# Side-chain swaps in an antibody Fv against a Mesorhizobium SRPBCC domain-containing protein

The target, an SRPBCC domain-containing protein from Mesorhizobium: MDRKLVEPDVSDRPHDTRVERVMSASCQAIYRSFTTDWEGWFALEGALIADPVLNGQLFFVVEHEGKRHPHYGRFLTLEPDRKVELTWLTGTDGTQGAETVLSVDLEPRAGGCTLTLIHRGFYDQEHADHHGKSWEQILAGLDKRLTN

The starting Fv, with heavy (HC) and light (LC) chains each numbered sequentially: VH: QVQLQQSDAELVKPGASVKISCKASGYTSTSYYMHWVKQKPEQGLEWIGYISLDRGKTKYNEKFKGKATLTADKSSSTAYMQLNSLTSEDSAVYFCKMSSLDYWGQGTTLTVSS VL: DIVMTQSQKFMSTSLGNRVSVTCKASQNLDRMLAWFQQKPGQSPKTLIYSASTRASGVPDRFTGSGSGTDFTLTINNVQSEDLAEYFCQQLWSVPLTFGGGTKLEIK

The two are predicted to dock like this:
Amino acid sequence: MDRKLVEPDVSDRPHDTRVERVMSASCQAIYRSFTTDWEGWFALEGALIADPVLNGQLFFVVEHEGKRHPHYGRFLTLEPDRKVELTWLTGTDGTQGAETVLSVDLEPRAGGCTLTLIHRGFYDQEHADHHGKSWEQILAGLDKRLTN
Amino acid sequence: QVQLQQSDAELVKPGASVKISCKASGYTSTSYYMHWVKQKPEQGLEWIGYISLDRGKTKYNEKFKGKATLTADKSSSTAYMQLNSLTSEDSAVYFCKMSSLDYWGQGTTLTVSS
Amino acid sequence: DIVMTQSQKFMSTSLGNRVSVTCKASQNLDRMLAWFQQKPGQSPKTLIYSASTRASGVPDRFTGSGSGTDFTLTINNVQSEDLAEYFCQQLWSVPLTFGGGTKLEIK
Repeated sequence: MDRKLVEPDVSDRPHDTRVERVMSASCQAIYRSFTTDWEGWFALEGALIADPVLNGQLFFVVEHEGKRHPHYGRFLTLEPDRKVELTWLTGTDGTQGAETVLSVDLEPRAGGCTLTLIHRGFYDQEHADHHGKSWEQILAGLDKRLTN
Repeated sequence: QVQLQQSDAELVKPGASVKISCKASGYTSTSYYMHWVKQKPEQGLEWIGYISLDRGKTKYNEKFKGKATLTADKSSSTAYMQLNSLTSEDSAVYFCKMSSLDYWGQGTTLTVSS
Repeated sequence: DIVMTQSQKFMSTSLGNRVSVTCKASQNLDRMLAWFQQKPGQSPKTLIYSASTRASGVPDRFTGSGSGTDFTLTINNVQSEDLAEYFCQQLWSVPLTFGGGTKLEIK
């Protein structure tokens, strides 16, 4: 099989958000969470496909207020324990059907890992800002889960 | 290369229990879910449940609660399924499957015979 | 539980033909449907994820289509090695149920 990587074109969707957080969890644990281990911290258990190879599929469901929200993606960059880049496509209350890009960079630190998350390709800044605020809360929860 | 190796075929008496193993090799992450699937001739495939290998968290198809018990040994990357109170209806081929990587074990044939 | 129905249990075709295997869900799956191929005496192998995405190493002659409740696996230019049983499985919610299967015979 020969599947060519197709980079998303976000030039007409220039809005983004950036979150930086010093995590107590290791870079390895965080990397696994953003590749194979989505269930339990973000994804609804039993509804995950993750194939962390170039252009590999990512799919999962998030349950919120009794509704299920599918999340579609594909892996763009995989540098073990250092970087994960993937596409992120959700519905009306998320990316509005746009194929956005999520980049997670991990830098080792004594006693933890510095995480930088950039989520880009939004139609407007309001949705980008909302995702940024959501990511701040989500990452804090992930860190607690990985260190508990 | 990822490989899922299941334990050998079993021939057992009704009322007994059996424990089937599934060992993963060639995969560097231990944070994955192992699924179990039952296949009987003419009845197709049935999803039994899954277990998270590193955390031991399980989810069962209600049909198999009380029949199947899923466990895991993270240190050996091995998942186990115990089947209790065996009857002829439990005679089947049982597969393990890694949830996100499309890797199936070779199957374990269970025959329950008096 | 989501019921997956494959209405044709058997299908027969000739080499080079086109066949379509159908799968119907009792509720909306969006695109969360997989197709599997199982040859006699073998473990299942995944052909299609997310209704239409081919798994690694799967020939272009296998295509998946549909969304919601109605899904189709199409095999173009059928080859002798396509003699197998084909199953759909929903990946939307546990229990992750399978269709009853469709056996493809080549005559």

All structures and binding outcomes here are computed predictions, and none has experimental support.

## 1. HC Y33F and LC L91V

With HC Y33F and LC L91V, binding is expected to decrease relative to the starting design. HC Y33, in CDR-H1, packs against target E39 and hydrogen-bonds to E45, a bond phenylalanine cannot make. LC L91, in CDR-L3, only grazes target A47, I49 and F59, and valine is shorter still. Either swap could be responsible, and the variant has no reliable modelled pose.

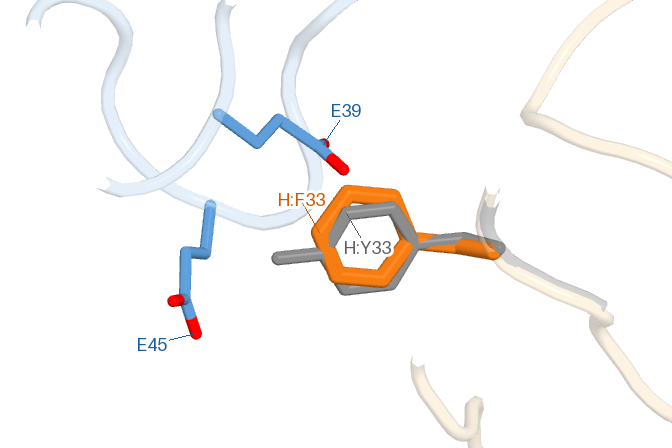
HC Y33F near target E39 and E45, overlaid on the earlier pose, with the old side chain gray, the new one orange and target residues blue. Throughout, dashed lines are the polar contacts of just the one model drawn; a bond that most other predictions lack is treated as absent in the text.

## 2. LC L91F

As for LC L91F, the binder is predicted to end up binding better. Where leucine only brushes the target, phenylalanine rests against I49, suggesting that the larger ring fills spare room on a hydrophobic patch. LC D30 gains packing on target P70 and LC M32 on F60, although LC S50 loses its hydrogen bond to Q57. The swap is kept.

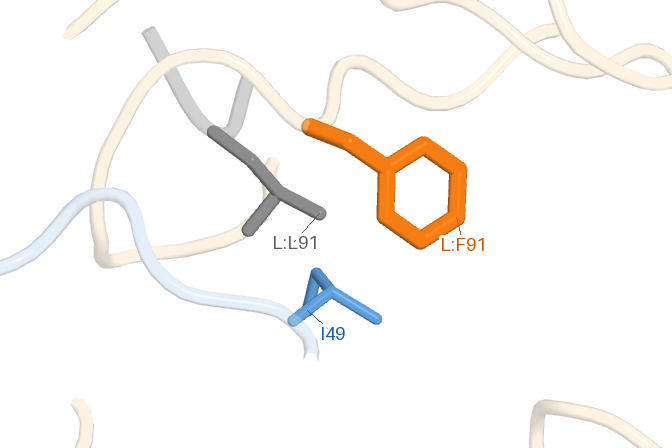
LC L91F beside target I49.

## 3. HC Y50F and S52R

The variant with HC Y50F and S52R shows a predicted gain in affinity. In CDR-H2, HC Y50 by now hardly reaches target E39, whereas F50 lies against E45 and G46. HC S52 has no stable contact, and R52 skims E39, bringing positive charge to an acidic area. The pose also shifts, so neither swap can take the credit alone. Both carry forward.

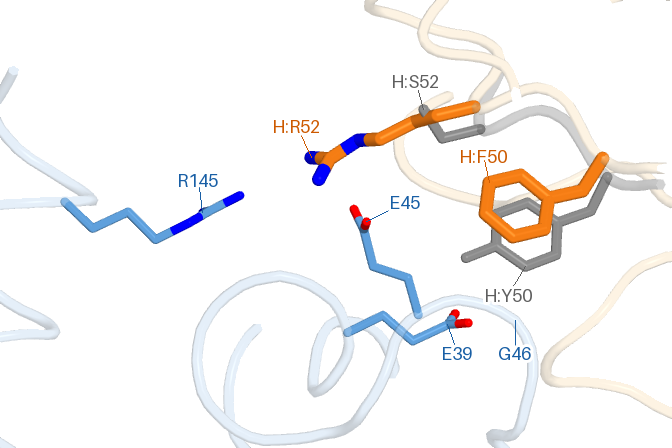
HC Y50F and S52R with target E39, E45, G46 and R145, the old binder overlaid on the new pose.

## 4. HC S100D

Once HC S100D is made, binding is expected to fall sharply relative to the best design so far. HC S100, in CDR-H3, shares a backbone-to-backbone hydrogen bond with target A50. The variant yields no trustworthy pose. Plausibly, a carboxylate is hard to accommodate near hydrophobic target L48 and I49 and acidic E39.

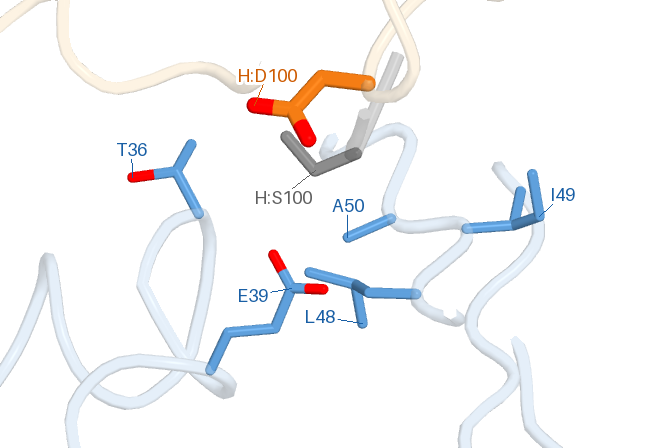
HC S100D among target T36, E39, L48, I49 and A50.

## 5. HC S99T and LC W92F

With HC S99T and LC W92F, the binder is predicted to bind much worse. HC S99 lightly touches target E39, L48 and I49. LC W92 packs against target R68 and P70 and makes a backbone hydrogen bond to R68. Threonine's extra methyl may crowd CDR-H3, or the smaller ring may cover too little surface. No dependable pose emerges to suggest which.

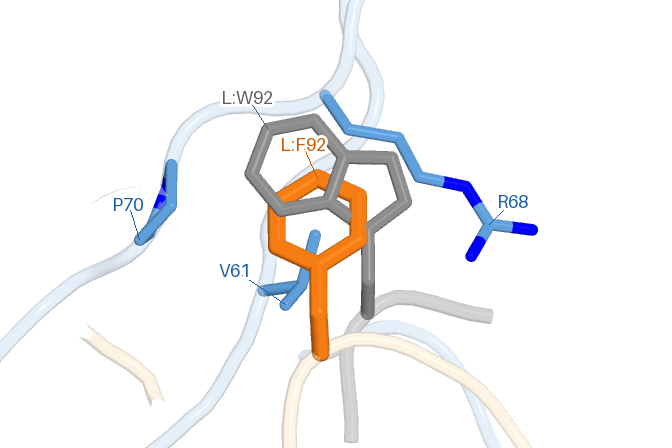
LC W92F near target V61, R68 and P70.

## 6. HC S29Y and LC S56R

Pairing HC S29Y with LC S56R brings a predicted gain in affinity. HC S29, in CDR-H1, just brushes target D37, while tyrosine packs against target Y31 and R32 and makes a backbone hydrogen bond to T36. Nearby, HC Y32 gains a hydrogen bond to target R32 and packing on D37.

In CDR-L2, LC S56 has no lasting contact, but arginine forms a salt bridge with target D51 and leans on V53. Either set of new contacts could contribute, and both swaps are kept.

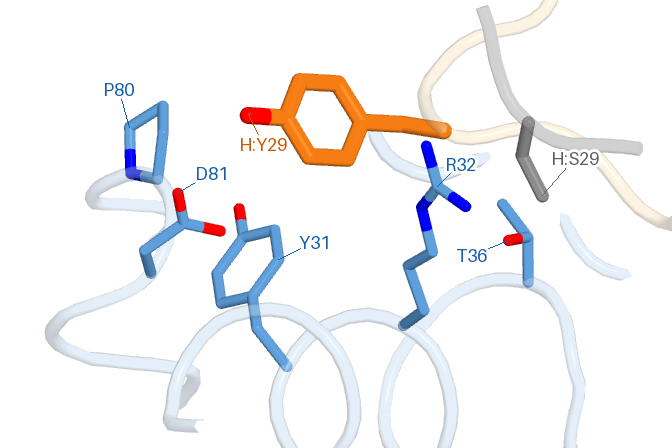
HC S29Y near target Y31, R32 and T36, the old binder overlaid on the new pose.

## 7. HC S31Y and LC D30T

With HC S31Y and LC D30T, binding is expected to drop far below that of the best design so far. HC S31 grazes target T36 and E39, where a tyrosine may not fit. LC D30, in CDR-L1, packs on target P70 and hydrogen-bonds to Y72, a bond threonine may not reproduce. The variant has no credible pose, so both explanations are tentative.

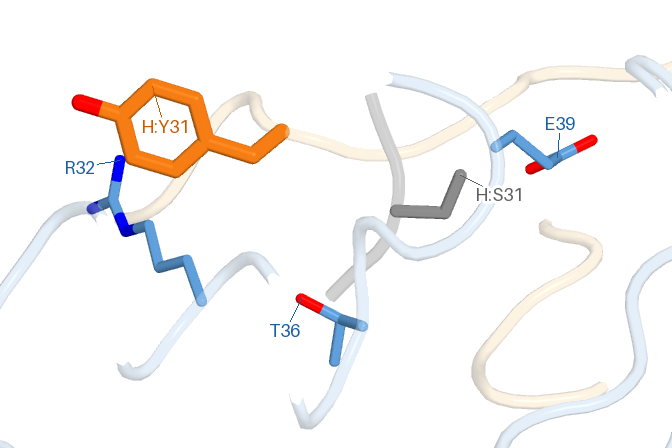
HC S31Y near target R32, T36 and E39, overlaid on the earlier pose.

## 8. HC S100A and L101I

As for HC S100A with L101I, the model has the binder binding worse. HC S100 packs against target A50, while alanine makes only glancing contact with T36, L48 and A50. HC L101 has no steady contact here, and isoleucine merely brushes A50. HC Y32 also loses its hydrogen bond to target R32 and its packing on D37, hinting that CDR-H3 affects how CDR-H1 sits.

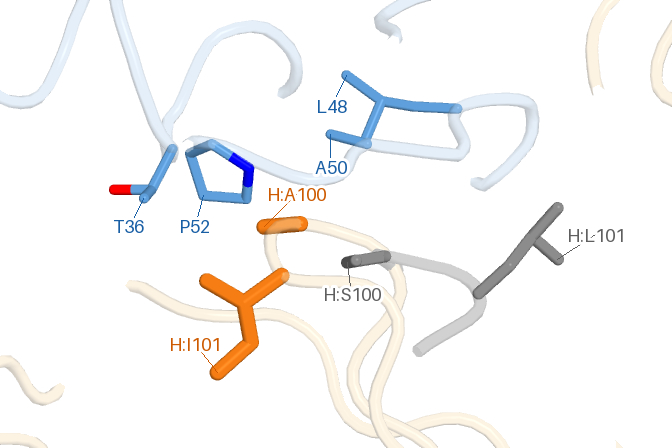
HC S100A and L101I with target T36, L48, A50 and P52, the old binder overlaid on the new pose.

## 9. HC S100A

HC S100A alone gives a large predicted loss in affinity. The residue's packing moves from target A50 to I49, and HC Y32 again leaves D37. Alanine lacks only serine's hydroxyl, so that small polar group may help seat the loop. The contacts do not explain why the loss is milder alongside HC L101I.

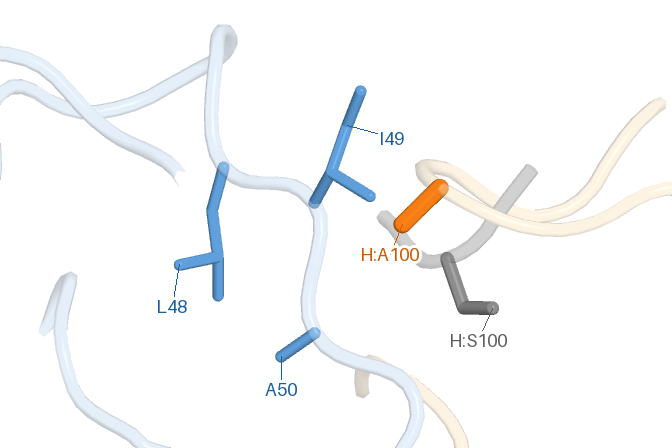
HC S100A beside target L48, I49 and A50.

## 10. LC L96T

Once LC L96T is introduced, binding is expected to increase relative to the best design so far. Both leucine and threonine at this CDR-L3 position pack against target A47. Elsewhere, LC V94 gains packing on target L44, while HC K57 stops packing on E45. The smaller side chain may let CDR-L3 settle closer to this target loop. The swap carries forward.

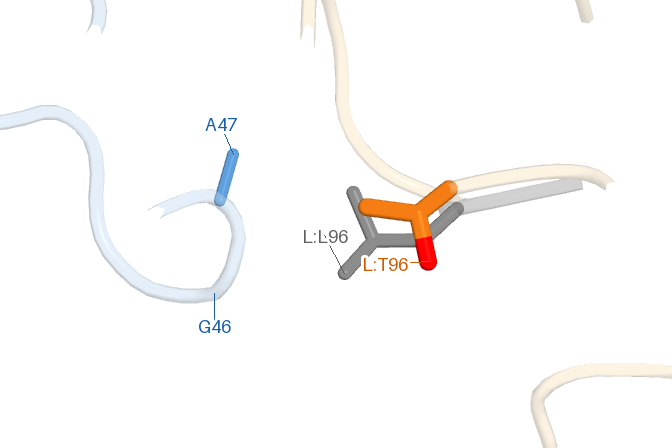
LC L96T beside target G46 and A47.

## 11. HC S100R and L101F

With HC S100R and L101F, the binder is predicted to bind worse. Arginine packs on target T36, but serine's backbone hydrogen bond with A50 is gone. HC F101 lies against target I49 and D51, where leucine only skims A50, D51 and P52. HC Y32 loses both its hydrogen bond and its packing with target R32. The added bulk seems to win new contacts at the cost of more useful ones.

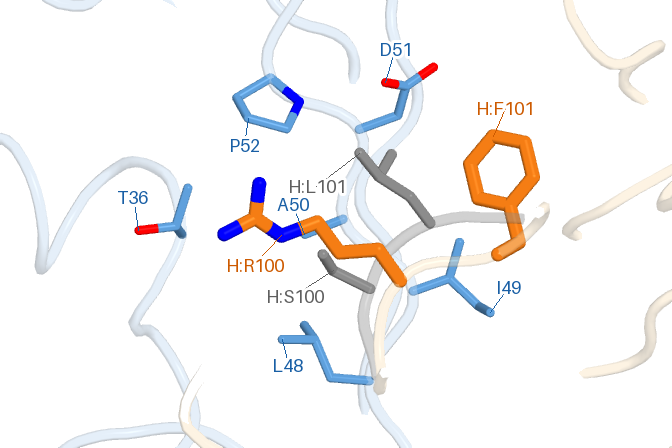
HC S100R and L101F with target T36 and L48 through P52.

## 12. HC T30N and LC R56K

The variant with HC T30N and LC R56K shows essentially no change in predicted affinity. HC T30 scarcely touches target T36, and asparagine finds no stable partner. LC K56 gives up arginine's salt bridge with target D51 and packing on V53, lying instead against the like-charged R3. That exchange looks unfavorable, so these contacts may count for little. Neither swap is kept.

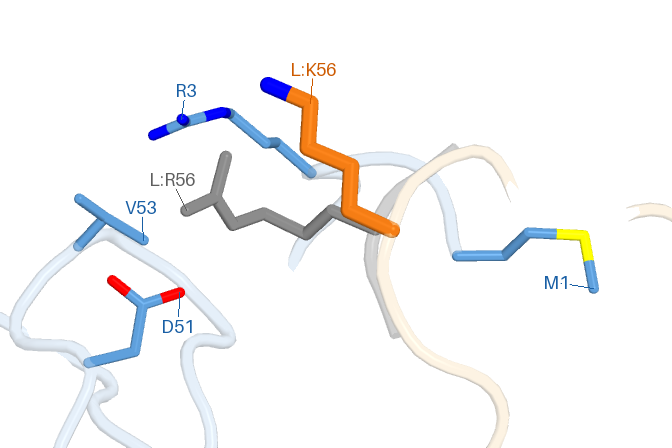
LC R56K with target M1, R3, D51 and V53.

## 13. HC R52S and LC F91R

With HC R52S and LC F91R, binding is expected to decrease steeply relative to the best design so far. HC R52 now forms a salt bridge with target D37, which serine loses. LC R91 keeps phenylalanine's packing on target A47 and I49 but loses F59, and puts a charge on a hydrophobic patch. HC Y32 also stops packing on target R32, and LC T96 on A47. Either swap could be costly.

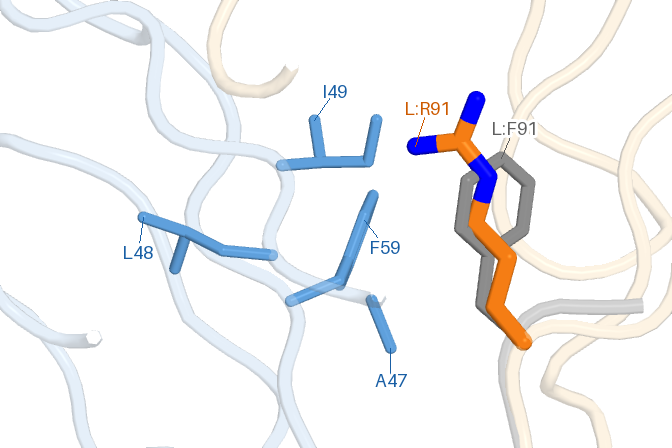
LC F91R with target A47, L48, I49 and F59.

## 14. HC Y32S and LC R31D

As for HC Y32S with LC R31D, the predicted binding is worse. Serine loses all of HC Y32's contacts with target R32 and D37, and the salt bridge from HC R52 to D37 disappears too. LC D31 retains arginine's packing and backbone hydrogen bond with target Y72. The contacts point toward the missing tyrosine, though the charge reversal may also matter.

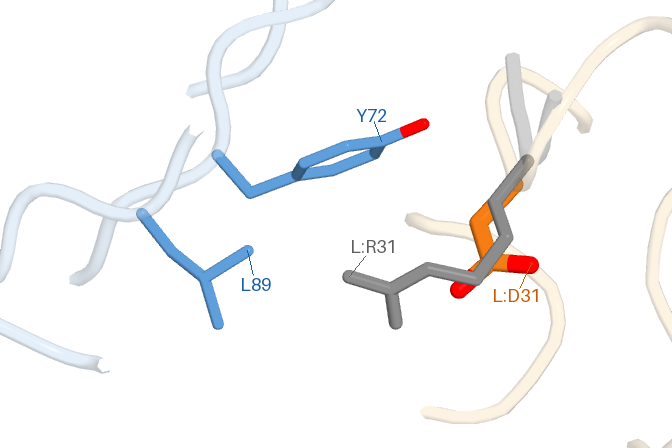
LC R31D near target Y72 and L89.

## 15. LC R56S

Reverting with LC R56S leaves predicted affinity about the same. Serine only brushes target D2, losing the salt bridge with D51 and the packing on V53. As with lysine, those contacts appear dispensable, perhaps because water competes for an exposed ion pair. This hints that HC S29Y mattered more in variant 6, although it is never tested alone. Arginine stays.

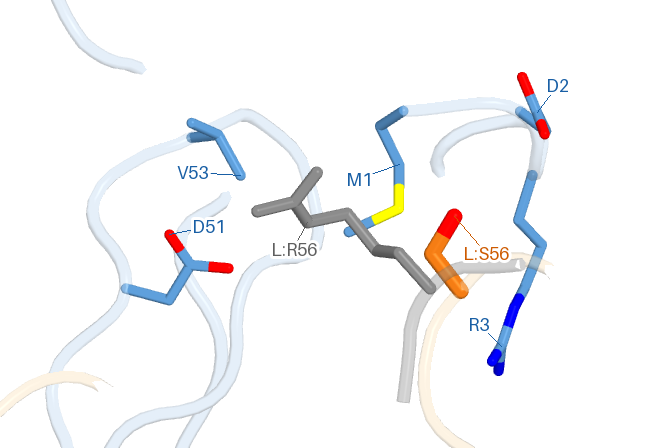
LC R56S with target M1, D2, R3, D51 and V53.

## 16. HC L101I

With HC L101I alone, binding is expected to stay roughly level with the best design so far. Leucine grazes target A50, D51 and P52, and isoleucine makes no persistent contact, so little seems to be at stake. This fits HC S100A being the harmful swap in variant 8. Leucine is retained.

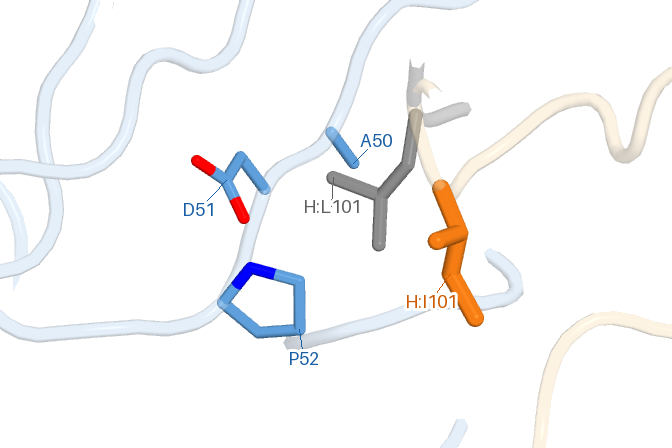
HC L101I near target A50, D51 and P52.

## 17. LC F91W and V94I

With LC F91W and V94I, the binder is predicted to bind far worse. Tryptophan keeps target A47 and I49 and adds L48, but loses F59. LC I94 keeps valine's contact with target G46 but loses L44, and LC T96 comes away from A47. Together, the larger side chains may overfill the space around CDR-L3.

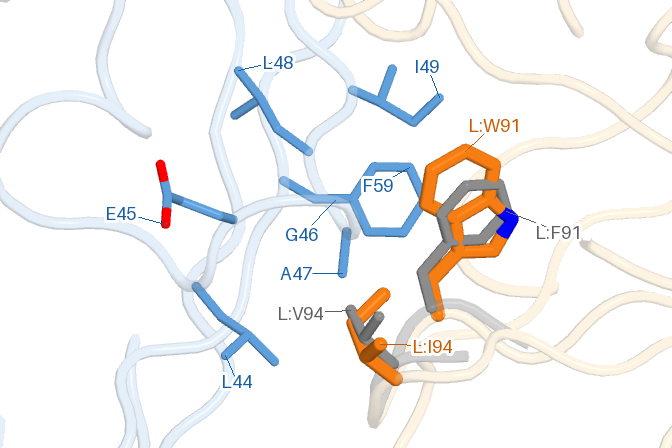
LC F91W and V94I with target L44 through I49 and F59.

## The final design and what the target wants

The best design overall is variant 10, carrying HC S29Y, Y50F and S52R with LC S56R, L91F and L96T. It is predicted to bind far better than the start, with a confidently modelled interface.

Its sequence: VH: QVQLQQSDAELVKPGASVKISCKASGYTYTSYYMHWVKQKPEQGLEWIGFIRLDRGKTKYNEKFKGKATLTADKSSSTAYMQLNSLTSEDSAVYFCKMSSLDYWGQGTTLTVSS VL: DIVMTQSQKFMSTSLGNRVSVTCKASQNLDRMLAWFQQKPGQSPKTLIYSASTRARGVPDRFTGSGSGTDFTLTINNVQSEDLAEYFCQQFWSVPTTFGGGTKLEIK

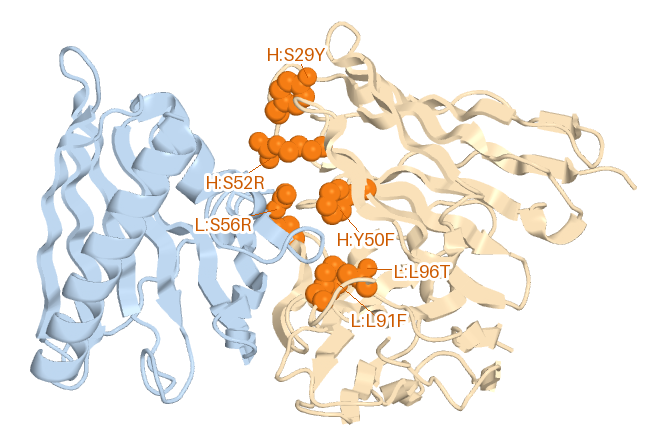
The whole final complex, with the target pale blue, the binder pale orange and side chains that differ from the start as orange spheres.

The predictions favor closely fitted packing on the target's hydrophobic surface. Phenylalanine at LC 91 covers target A47, I49 and F59, supported by LC M32 and Y49. Compact LC V94 and T96, together with HC F50, meet the target loop from L44 to A47. Beside this patch, LC W92 packs on target R68 and P70, and LC D30 hydrogen-bonds to Y72.

The target's acidic residues are met by hydrogen-bond donors and positive charges: HC R52 at D37, HC S99 at E39, and HC Y33 and K57 at E45. Tyrosine at HC 32 spans target R32 and D37. HC Y29 arrives with a predicted gain but is not among the final model's steady contacts. At HC 100, serine is preferred over every alternative tried, with its backbone bonded to target A50.

The predictions argue against replacing HC S100 and, less firmly because the swaps come in pairs, against charge or extra bulk at LC 91 or trimming the contacting aromatics HC Y32, HC Y33 and LC W92. LC 56 is tolerant and HC 101 accepts isoleucine, while the salt bridge to target D51 adds little predicted affinity.